Scientist: The target is the HSR domain of mouse autoimmune regulator, and the site is a mostly helical surface with adjoining loops. The binder is an antibody Fv, numbered sequentially along each chain.

Target: MAGGDGMLRRLLRLHRTEIAVAIDSAFPLLHALADHDVVPEDKFQETLRLKEKEGCPQAFHALLSWLLTRDSGAILDFWRILFKDYNLERYSRLHSILDGFPKDVD

Starting Fv: VH: QVQLQQSGPRLVRPSQTLSLTCAISGDSINNLFIEWSWIRQSPSRGLEWLGRTYKRSSWKNYYAVSVKSRITVNPDTSRNQFTLQLNSVTPEDTALYYCARGRLVGFRYGVIDYWGQGTLVTVSS VL: QSALTQPASVSGSPGQSITISCTGTSSDVGRGNYVSWYQQHPDKAPKVLLYDVSRRPSGVSSRFSGSKSGNTASLTISGLQAEDQADYHCSSYTSSDLLVFGGGTKLTVL

Folding the sequences together gives this model.
Amino acid sequence: MAGGDGMLRRLLRLHRTEIAVAIDSAFPLLHALADHDVVPEDKFQETLRLKEKEGCPQAFHALLSWLLTRDSGAILDFWRILFKDYNLERYSRLHSILDGFPKDVD
Amino acid sequence: QVQLQQSGPRLVRPSQTLSLTCAISGDSINNLFIEWSWIRQSPSRGLEWLGRTYKRSSWKNYYAVSVKSRITVNPDTSRNQFTLQLNSVTPEDTALYYCARGRLVGFRYGVIDYWGQGTLVTVSS
Amino acid sequence: QSALTQPASVSGSPGQSITISCTGTSSDVGRGNYVSWYQQHPDKAPKVLLYDVSRRPSGVSSRFSGSKSGNTASLTISGLQAEDQADYHCSSYTSSDLLVFGGGTKLTVL
């Protein structure tokens, strides 16, 4: 497999819509991403505005599309934050993504 | 082959700063899928993780609660190494110190797959 | 207050099975698949035996197996051999992303 950078983006692109549909509230995922400097303040506010106008899944699909243009470190932080206990608990449909997630990519 | 080579003093006086260096060969300090840790071991406390640094968009640091006020773990990307600084040491900081490479499992947490050779540091007057 | 509790020592005879426990809290051992086990022979650095509770790295004997129930993880060594005499350490990541170790268990093969 090419370096893990390619895998990070490919997995995000593959699961983008499935993740977005699972996110029915901005809190706590969006706030956690901001706390860890994955999402800057202007993008945080833009996402909140889009959520009010278009709904949460559409806002998060746009946010994840933007995230695909960021560096590999940001995308890796996104995955680690997405799978934190409180996000898995809040967004129960993420469990199916985690369960199918490759654990040991050799 | 990944190897971690430690260097630094073996005797430190109380109230001074303990400083150790871990040189990395066979891997890069900038490897996104690696967390770089310091772990110590003493007969009375067993293994004790002290802290780590790792590269994302910026460098991230996590430190054990017990040493958080006294510890710094710094990467040195130009030399492909990372350091431990532990301030205000006491005899209770006497231990065998390891640097360690933690490989990420499922992007969630690190498993220590390589250890340095260990440096026995004695803190006494 | 050690993060994770292990028995100080365990003993067994060649060919027997032994189990070493590792008890934590819902914020570490009990939270998910974050438990690892390390074997340490005298004067050597630890070596990973298991991660993700029960996964064996390449080259680790299938005699080593792991499980978890609630806040307690277990390492089982079947077909005990003299070379298994060592210290065994469990670890977990906490919900705050801190790595914590158990106090260690000395296994004696009689």
């Amino acid at each position: 497999m090419a370096g893990g950078d390619g895998m990070l983006r490919r997995l995000l692109r593959l699961h983008r819509t499935e993740i977005a549909v699972a996110i029915d509230s901005a809190f706590p995922l969006l706030h956690a991403l901001a706390d860890h400097d994955v999402v800057p303040e202007d993008k945080f506010q833009e996402t909140l505005r889009l959520k009010e106008k278009e709904g949460c899944p559409q806002a998060f699909h746009a946010l994840l599309s933007w995230l695909l243009t960021r560096d590999s470190g940001a995308i890796l932080d996104f995955w680690r934050i997405l799978f934190k206990d409180y996000n898995l608990e809040r967004y129960s449909r993420l469990h199916s993504i985690l369960d199918g997630f490759p654990k040991d990519v050799d | 082959q990944v190897q971690l080579q430690q260097s630094g003093p073996r005797l430190v006086r109380p109230s001074q700063t303990l400083s150790l260096t871990c040189a990395i060969s066979g891997d890069s300090i900038n490897n996104l899928f690696i967390e770089w840790s310091w772990i110590r071991q003493s007969p009375s406390r067993g293994l004790e993780w002290l802290g780590r640094t790792y590269k994302r968009s910026s460098w991230k640091n996590y430190y054990a609660v017990s040493v958080k006020s006294r510890i710094t773990v710094n990467p040195d990307t130009s030399r492909n190494q990372f350091t431990l600084q532990l301030n205000s040491v006491t005899p209770e900081d006497t231990a065998l110190y390891y640097c360690a490479r933690g490989r990420l499992v499922g992007f969630r947490y690190g498993v220590i797959d390589y250890w340095g050779q260990g440096t026995l540091v004695t803190v006494s007057s | 207050q050690s993060a994770l509790t292990q028995p100080a020592s365990v003993s067994g005879s060649p060919g027997q099975s032994i189990t070493i426990s590792c008890t934590g809290t819902s914020s570490d051992v009990g939270r998910g698949n974050y438990v690892s086990w390390y074997q340490q022979h005298p004067d050597k650095a630890p070596k990973v035996l298991l991660y993700d509770v029960s996964r064996r790295p390449s080259g680790v004997s299938s005699r080593f197996s792991g499980s978890k129930s609630g806040n307690t993880a277990s390492l089982t060594i079947s077909g005990l051999q003299a070379e298994d005499q060592a210290d065994y350490h469990c670890s977990s990541y906490t919900s705050s992303d801190l790595l914590v170790f158990g106090g260690g268990t000395k296994l004696t093969v009689l």

Colleague: Every structure and binding effect here comes from computed models of the complex, with nothing measured. Each variant is compared with the template, the best design so far.

Scientist: What does VH E35Y+Y109E+G110S do?

Colleague: VH E35 starts with a salt bridge to target R80, which Y109 only grazes; G110 has no steady contact. Predicted binding is improved, and this becomes the template. Y35 hydrogen-bonds to R80, while VH F107 gains packing against target F83 and VH R108 a salt bridge to target D85. CDR-H3 may sit better, but no single swap can take the credit.

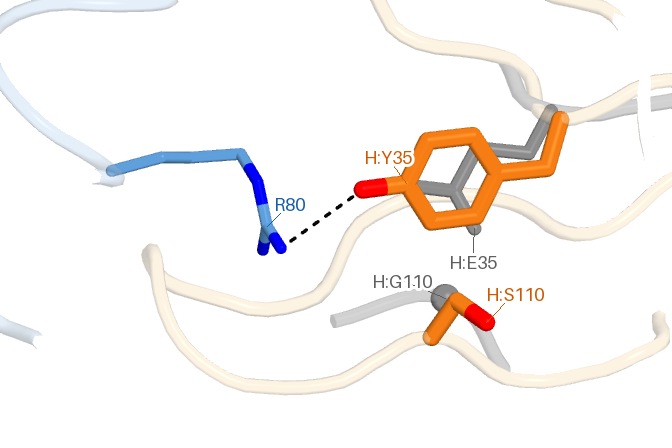
VH E35Y and G110S are shown with target R80, with old side chains gray, new ones orange and target residues blue. Here and below, any dashes link polar atoms that lie close in one sampled model; only those that persist from model to model count as bonds in the text.

Scientist: And VH F33I + VL R31N + VL S95E?

Colleague: VH F33 rests against target G4, L8 and L76; VL R31 pairs with target D85, which VL S95 skims. The variant is predicted to bind much more weakly. I33 reaches only target M1, N31 loses the salt bridge, and E95 puts negative charge beside D85. Lost packing and repulsion probably both contribute.

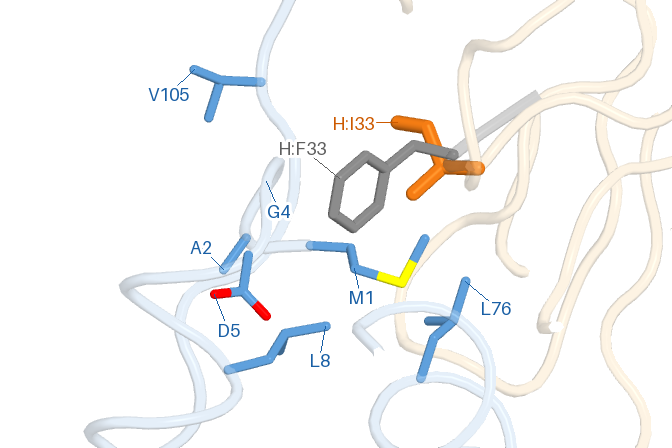
VH F33I is shown with target M1, G4, L8 and L76.

Scientist: What about VH L104M?

Colleague: This CDR-H3 leucine lies against target L76 and R80. The swap is predicted to stabilize the complex and is carried forward. Methionine touches the same residues, so the contacts don't explain the gain; its flexible chain may simply fit better.

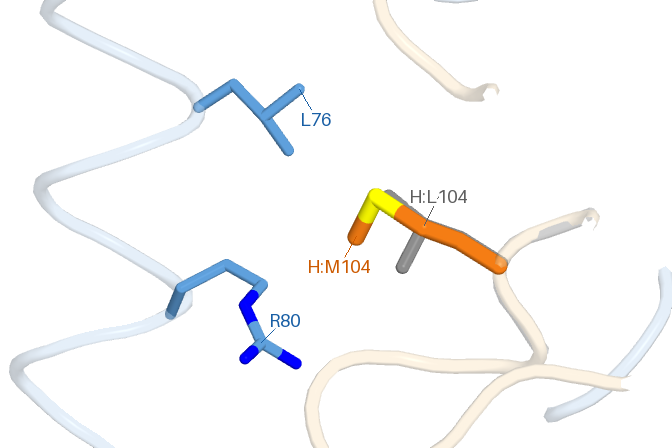
VH L104M is shown with target L76 and R80.

Scientist: How does VH G102A fare?

Colleague: The glycine, also in CDR-H3, makes no lasting target contact. Predicted binding is essentially unchanged, so the template stays. Alanine makes none either, and the contacts gained and lost elsewhere may cancel.

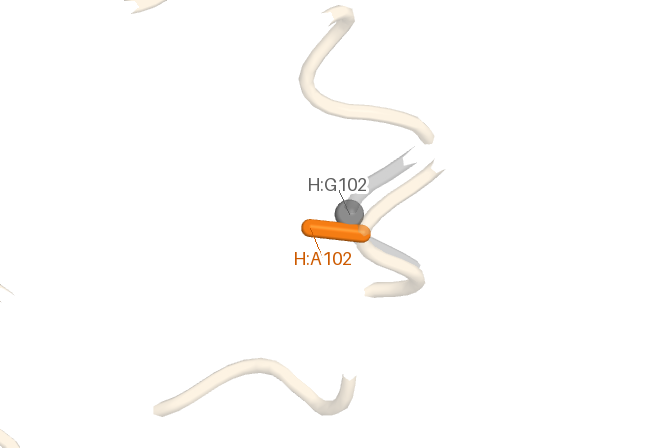
VH G102A is shown with no target residue close enough to draw.

Scientist: And VH F33N+R56T+R108F?

Colleague: VH F33 covers target G4, L8 and L76. VH R56 lies along target G73 and L76 and pairs with D77, while VH R108 contacts target F83, L88 and L98 and pairs with D85. Predicted binding is greatly reduced. The pose shifts: N33 touches only target M1, T56 hydrogen-bonds to D77, and F108 keeps some packing. Losing the ring at 33 and both salt bridges is the likely cost.

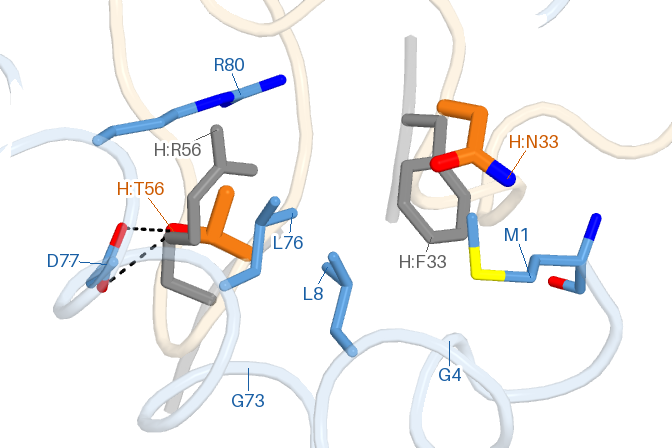
VH R56T and F33N are shown with target M1, L8, L76 and D77.

Scientist: What happens with VH N30S?

Colleague: This CDR-H1 asparagine has no steady partner. Predicted binding stays about level, and the swap is not kept. Serine has none either, suggesting the position contributes little.

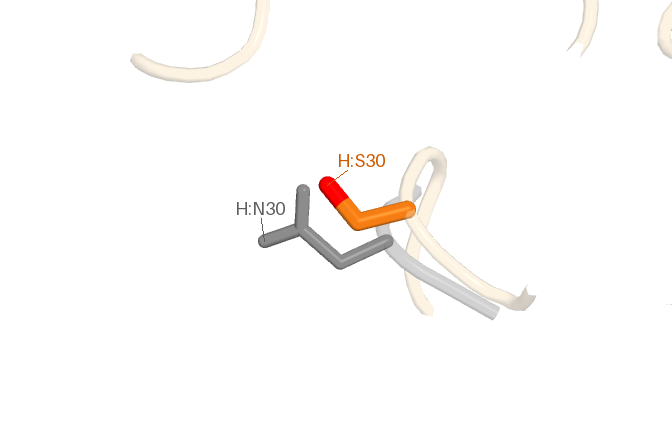
VH N30S is shown without target residues, as none is near enough.

Scientist: What about VH L32S + VH F33K + VL R31N?

Colleague: VH L32 sits on target S72 and G73, VH F33 on the patch around target L8, and VL R31 pairs with target D85. Much weaker binding is predicted. The pose is too uncertain to read contacts from, though exchanging hydrophobic side chains for polar ones and removing a salt bridge plausibly undermines it.

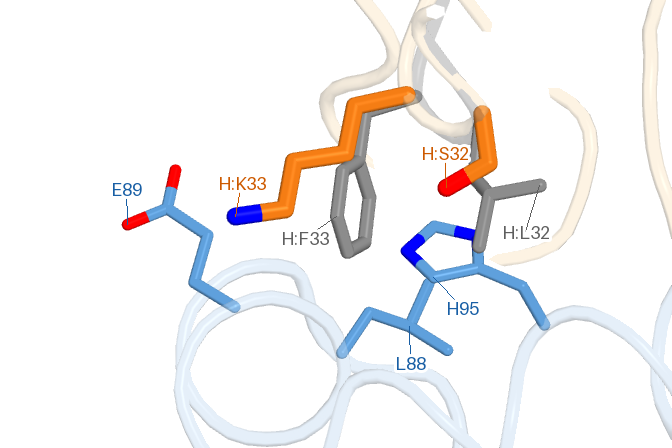
VH F33K and L32S are shown with target L88, E89 and H95, the old binder laid onto the new pose.

Scientist: And VH G106S?

Colleague: This CDR-H3 glycine shares a backbone hydrogen bond with target K103. Predicted binding is slightly improved, making this the template. S106 only brushes target M1 and K103, but VH V105 gains a backbone hydrogen bond and packing with target D104. Serine may favor a useful loop shape.

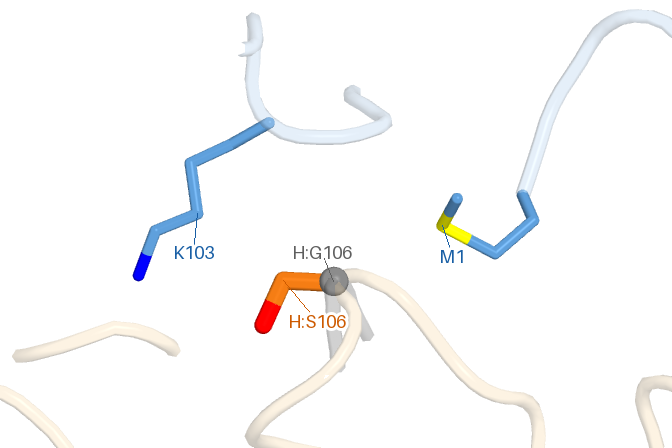
VH G106S is shown with target M1 and K103.

Scientist: What does VH V105I do?

Colleague: The valine makes those contacts with target D104. The swap is predicted to destabilize the complex. Isoleucine keeps the backbone bond but loses the packing, and VH Y35 loses its hydrogen bond to target R80. The extra bulk may nudge the interface out of place.

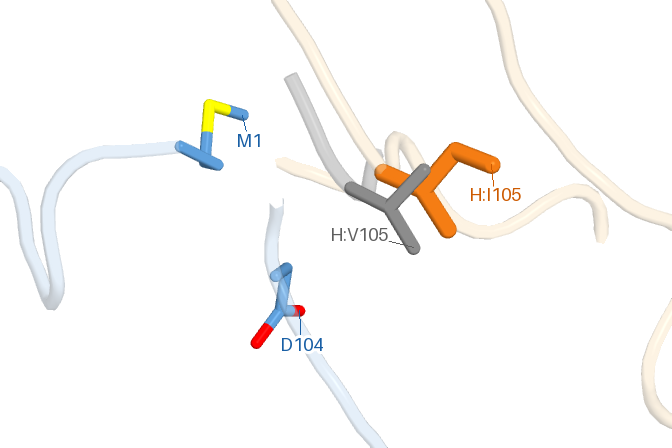
VH V105I is shown with target M1 and D104.

Scientist: How about VH K60N + VL N33E + VL S58Y?

Colleague: VH K60 pairs with target D77 and hydrogen-bonds to the backbone of target H36. VL N33 grazes target K103, and VL S58 has no regular contact. Predicted binding is reduced. N60 hardly reaches D77, E33 has no steady partner, and Y58 leans on target D106. The new packing probably cannot make up for the lysine's bonds, though the swaps aren't separated.

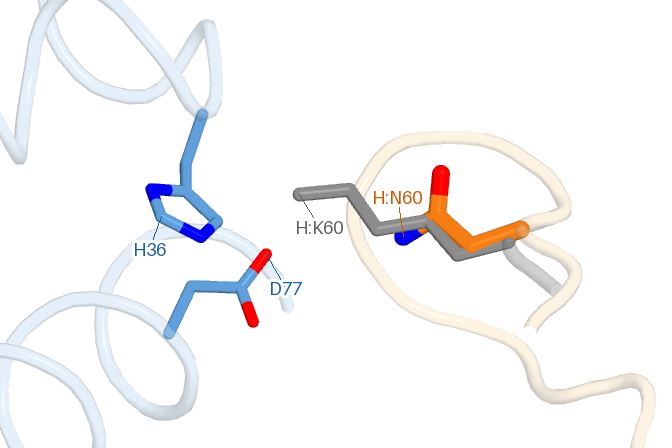
VH K60N is shown with target H36 and D77.

Scientist: And VH S57N + VH R103E + VL S58N?

Colleague: VH S57 hydrogen-bonds to target D71 and the A74 backbone, VH R103 pairs with target D104, and VL S58 touches nothing consistently. This variant is predicted to bind far more weakly. No reliable pose emerges, so repulsion between E103 and D104 is only a guess.

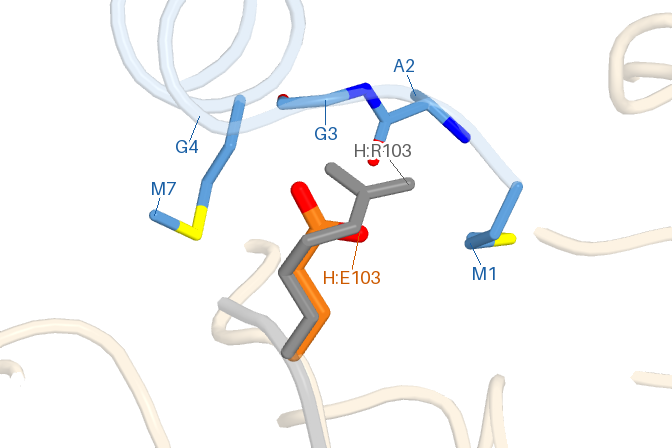
VH R103E is shown with target M1 through G4 and M7, the old binder superimposed on the new pose.

Scientist: What about VH S57D?

Colleague: That replaces the CDR-H2 serine bonded to target D71 and A74. Predicted binding is about unchanged, so serine stays. Aspartate keeps the A74 backbone bond, which may be why its like charge near D71 is tolerated.

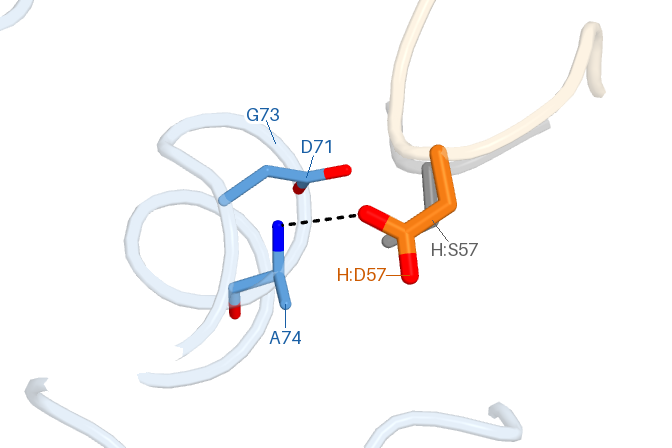
VH S57D is shown with target D71, G73 and A74.

Scientist: And VH M104L + VH E109Y + VL R55K?

Colleague: The VH swaps restore starting residues. VH M104 contacts target L76 and R80, VH E109 has no steady contact, and VL R55 skims target K103 and V105. Predicted binding is reduced. L104 keeps the same partners, while Y109 and K55 make only glancing contacts. This fits the earlier preference for methionine without isolating it.

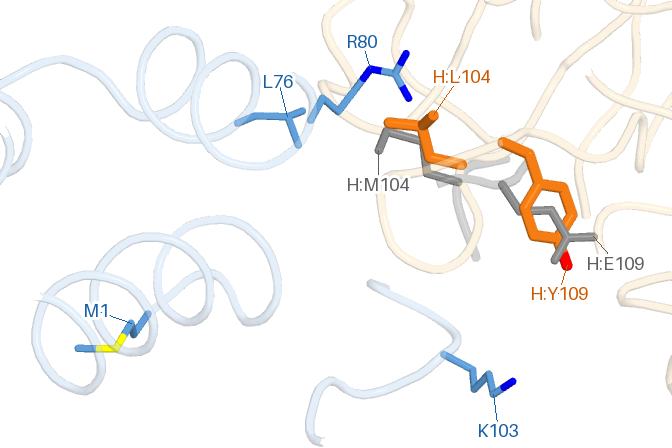
VH M104L and E109Y are shown with target M1, L76, R80 and K103.

Scientist: What happens with VL D97N?

Colleague: In this template, the CDR-L3 aspartate forms a salt bridge with target R80. The swap is predicted to destabilize the complex severely. N97 merely brushes target K84. Since asparagine is nearly the same size, the missing negative charge is the likely cause.

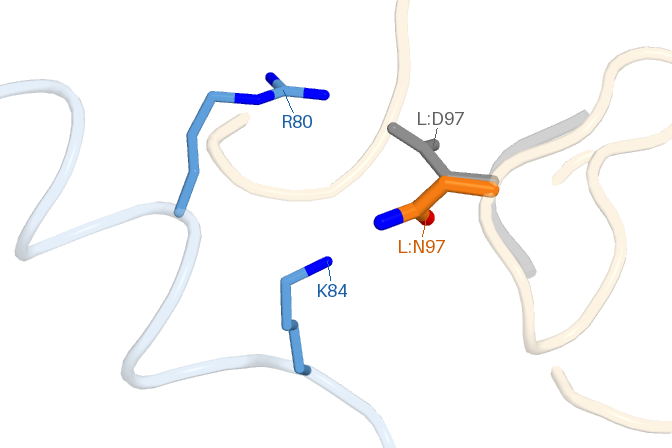
VL D97N is shown with target R80 and K84.

Scientist: How does VH S57Y fare?

Colleague: Again the serine's partners are target D71 and A74. Predicted binding is much the same, and the template stands. Tyrosine gives up the hydrogen bonds and rests against D71, suggesting there is room for quite different side chains.

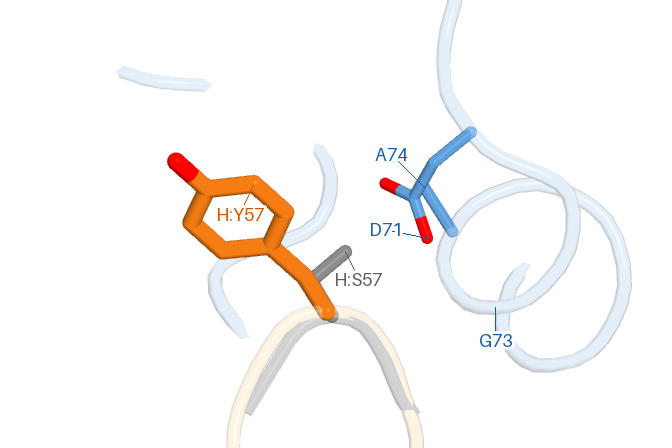
VH S57Y is shown with target D71, G73 and A74.

Scientist: And VH R56Y + VH S57K + VL R31K?

Colleague: VH R56 pairs with target D77, VH S57 bonds to target D71 and A74, and VL R31 pairs with target D85. Predicted binding is sharply reduced. The Fv cannot be placed with confidence, so contacts offer no explanation. Position 57 tolerates other swaps, which casts suspicion on the lost arginines without clearing K57.

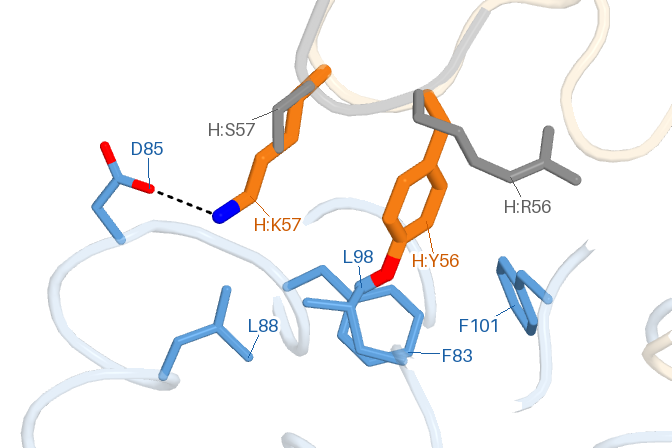
VH R56Y and S57K are shown with target F83, D85, L88, L98 and F101, the old binder overlaid on the new pose.

Scientist: Which design comes out best overall?

Colleague: The one carrying VH E35Y+L104M+G106S+Y109E+G110S. It is predicted to bind far more tightly than the start, with a confidently modelled interface.

Its sequence: VH: QVQLQQSGPRLVRPSQTLSLTCAISGDSINNLFIYWSWIRQSPSRGLEWLGRTYKRSSWKNYYAVSVKSRITVNPDTSRNQFTLQLNSVTPEDTALYYCARGRMVSFRESVIDYWGQGTLVTVSS VL: QSALTQPASVSGSPGQSITISCTGTSSDVGRGNYVSWYQQHPDKAPKVLLYDVSRRPSGVSSRFSGSKSGNTASLTISGLQAEDQADYHCSSYTSSDLLVFGGGTKLTVL

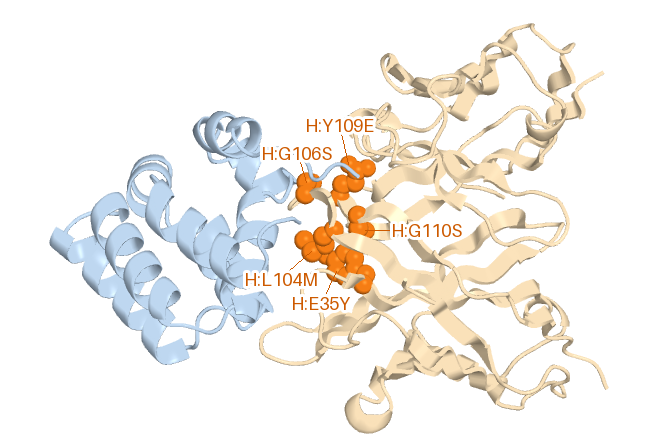
The final complex is shown with the target pale blue, the binder pale orange and side chains that differ from the start as orange spheres.

Scientist: So what does this target want from a binder?

Colleague: The predictions favor a hydrophobic center ringed by matching charges. Aromatic VH F33 and F107 cover target L8 and L76, with F107, which is never swapped, also reaching W79, F83 and F101. Methionine suits VH 104, against target L76 and R80. Serine at VH 106 is slightly favored, and valine is preferred to isoleucine at VH 105.

Around that center, the clearest predicted need is an acidic VL 97 facing target R80, which VH Y35 also hydrogen-bonds. Basic side chains meet the target's aspartates: VH R56 and K60 at D77, VH R108 and VL R31 at D85, and VH R103 at D104. Their importance, like that of VH F33, is inferred from combined swaps.

VH 30, 57 and 102 tolerate the single swaps tried. The predictions argue against stripping the aromatic ring from VH 33, neutralizing the salt bridges, or putting acids opposite target D85 and D104.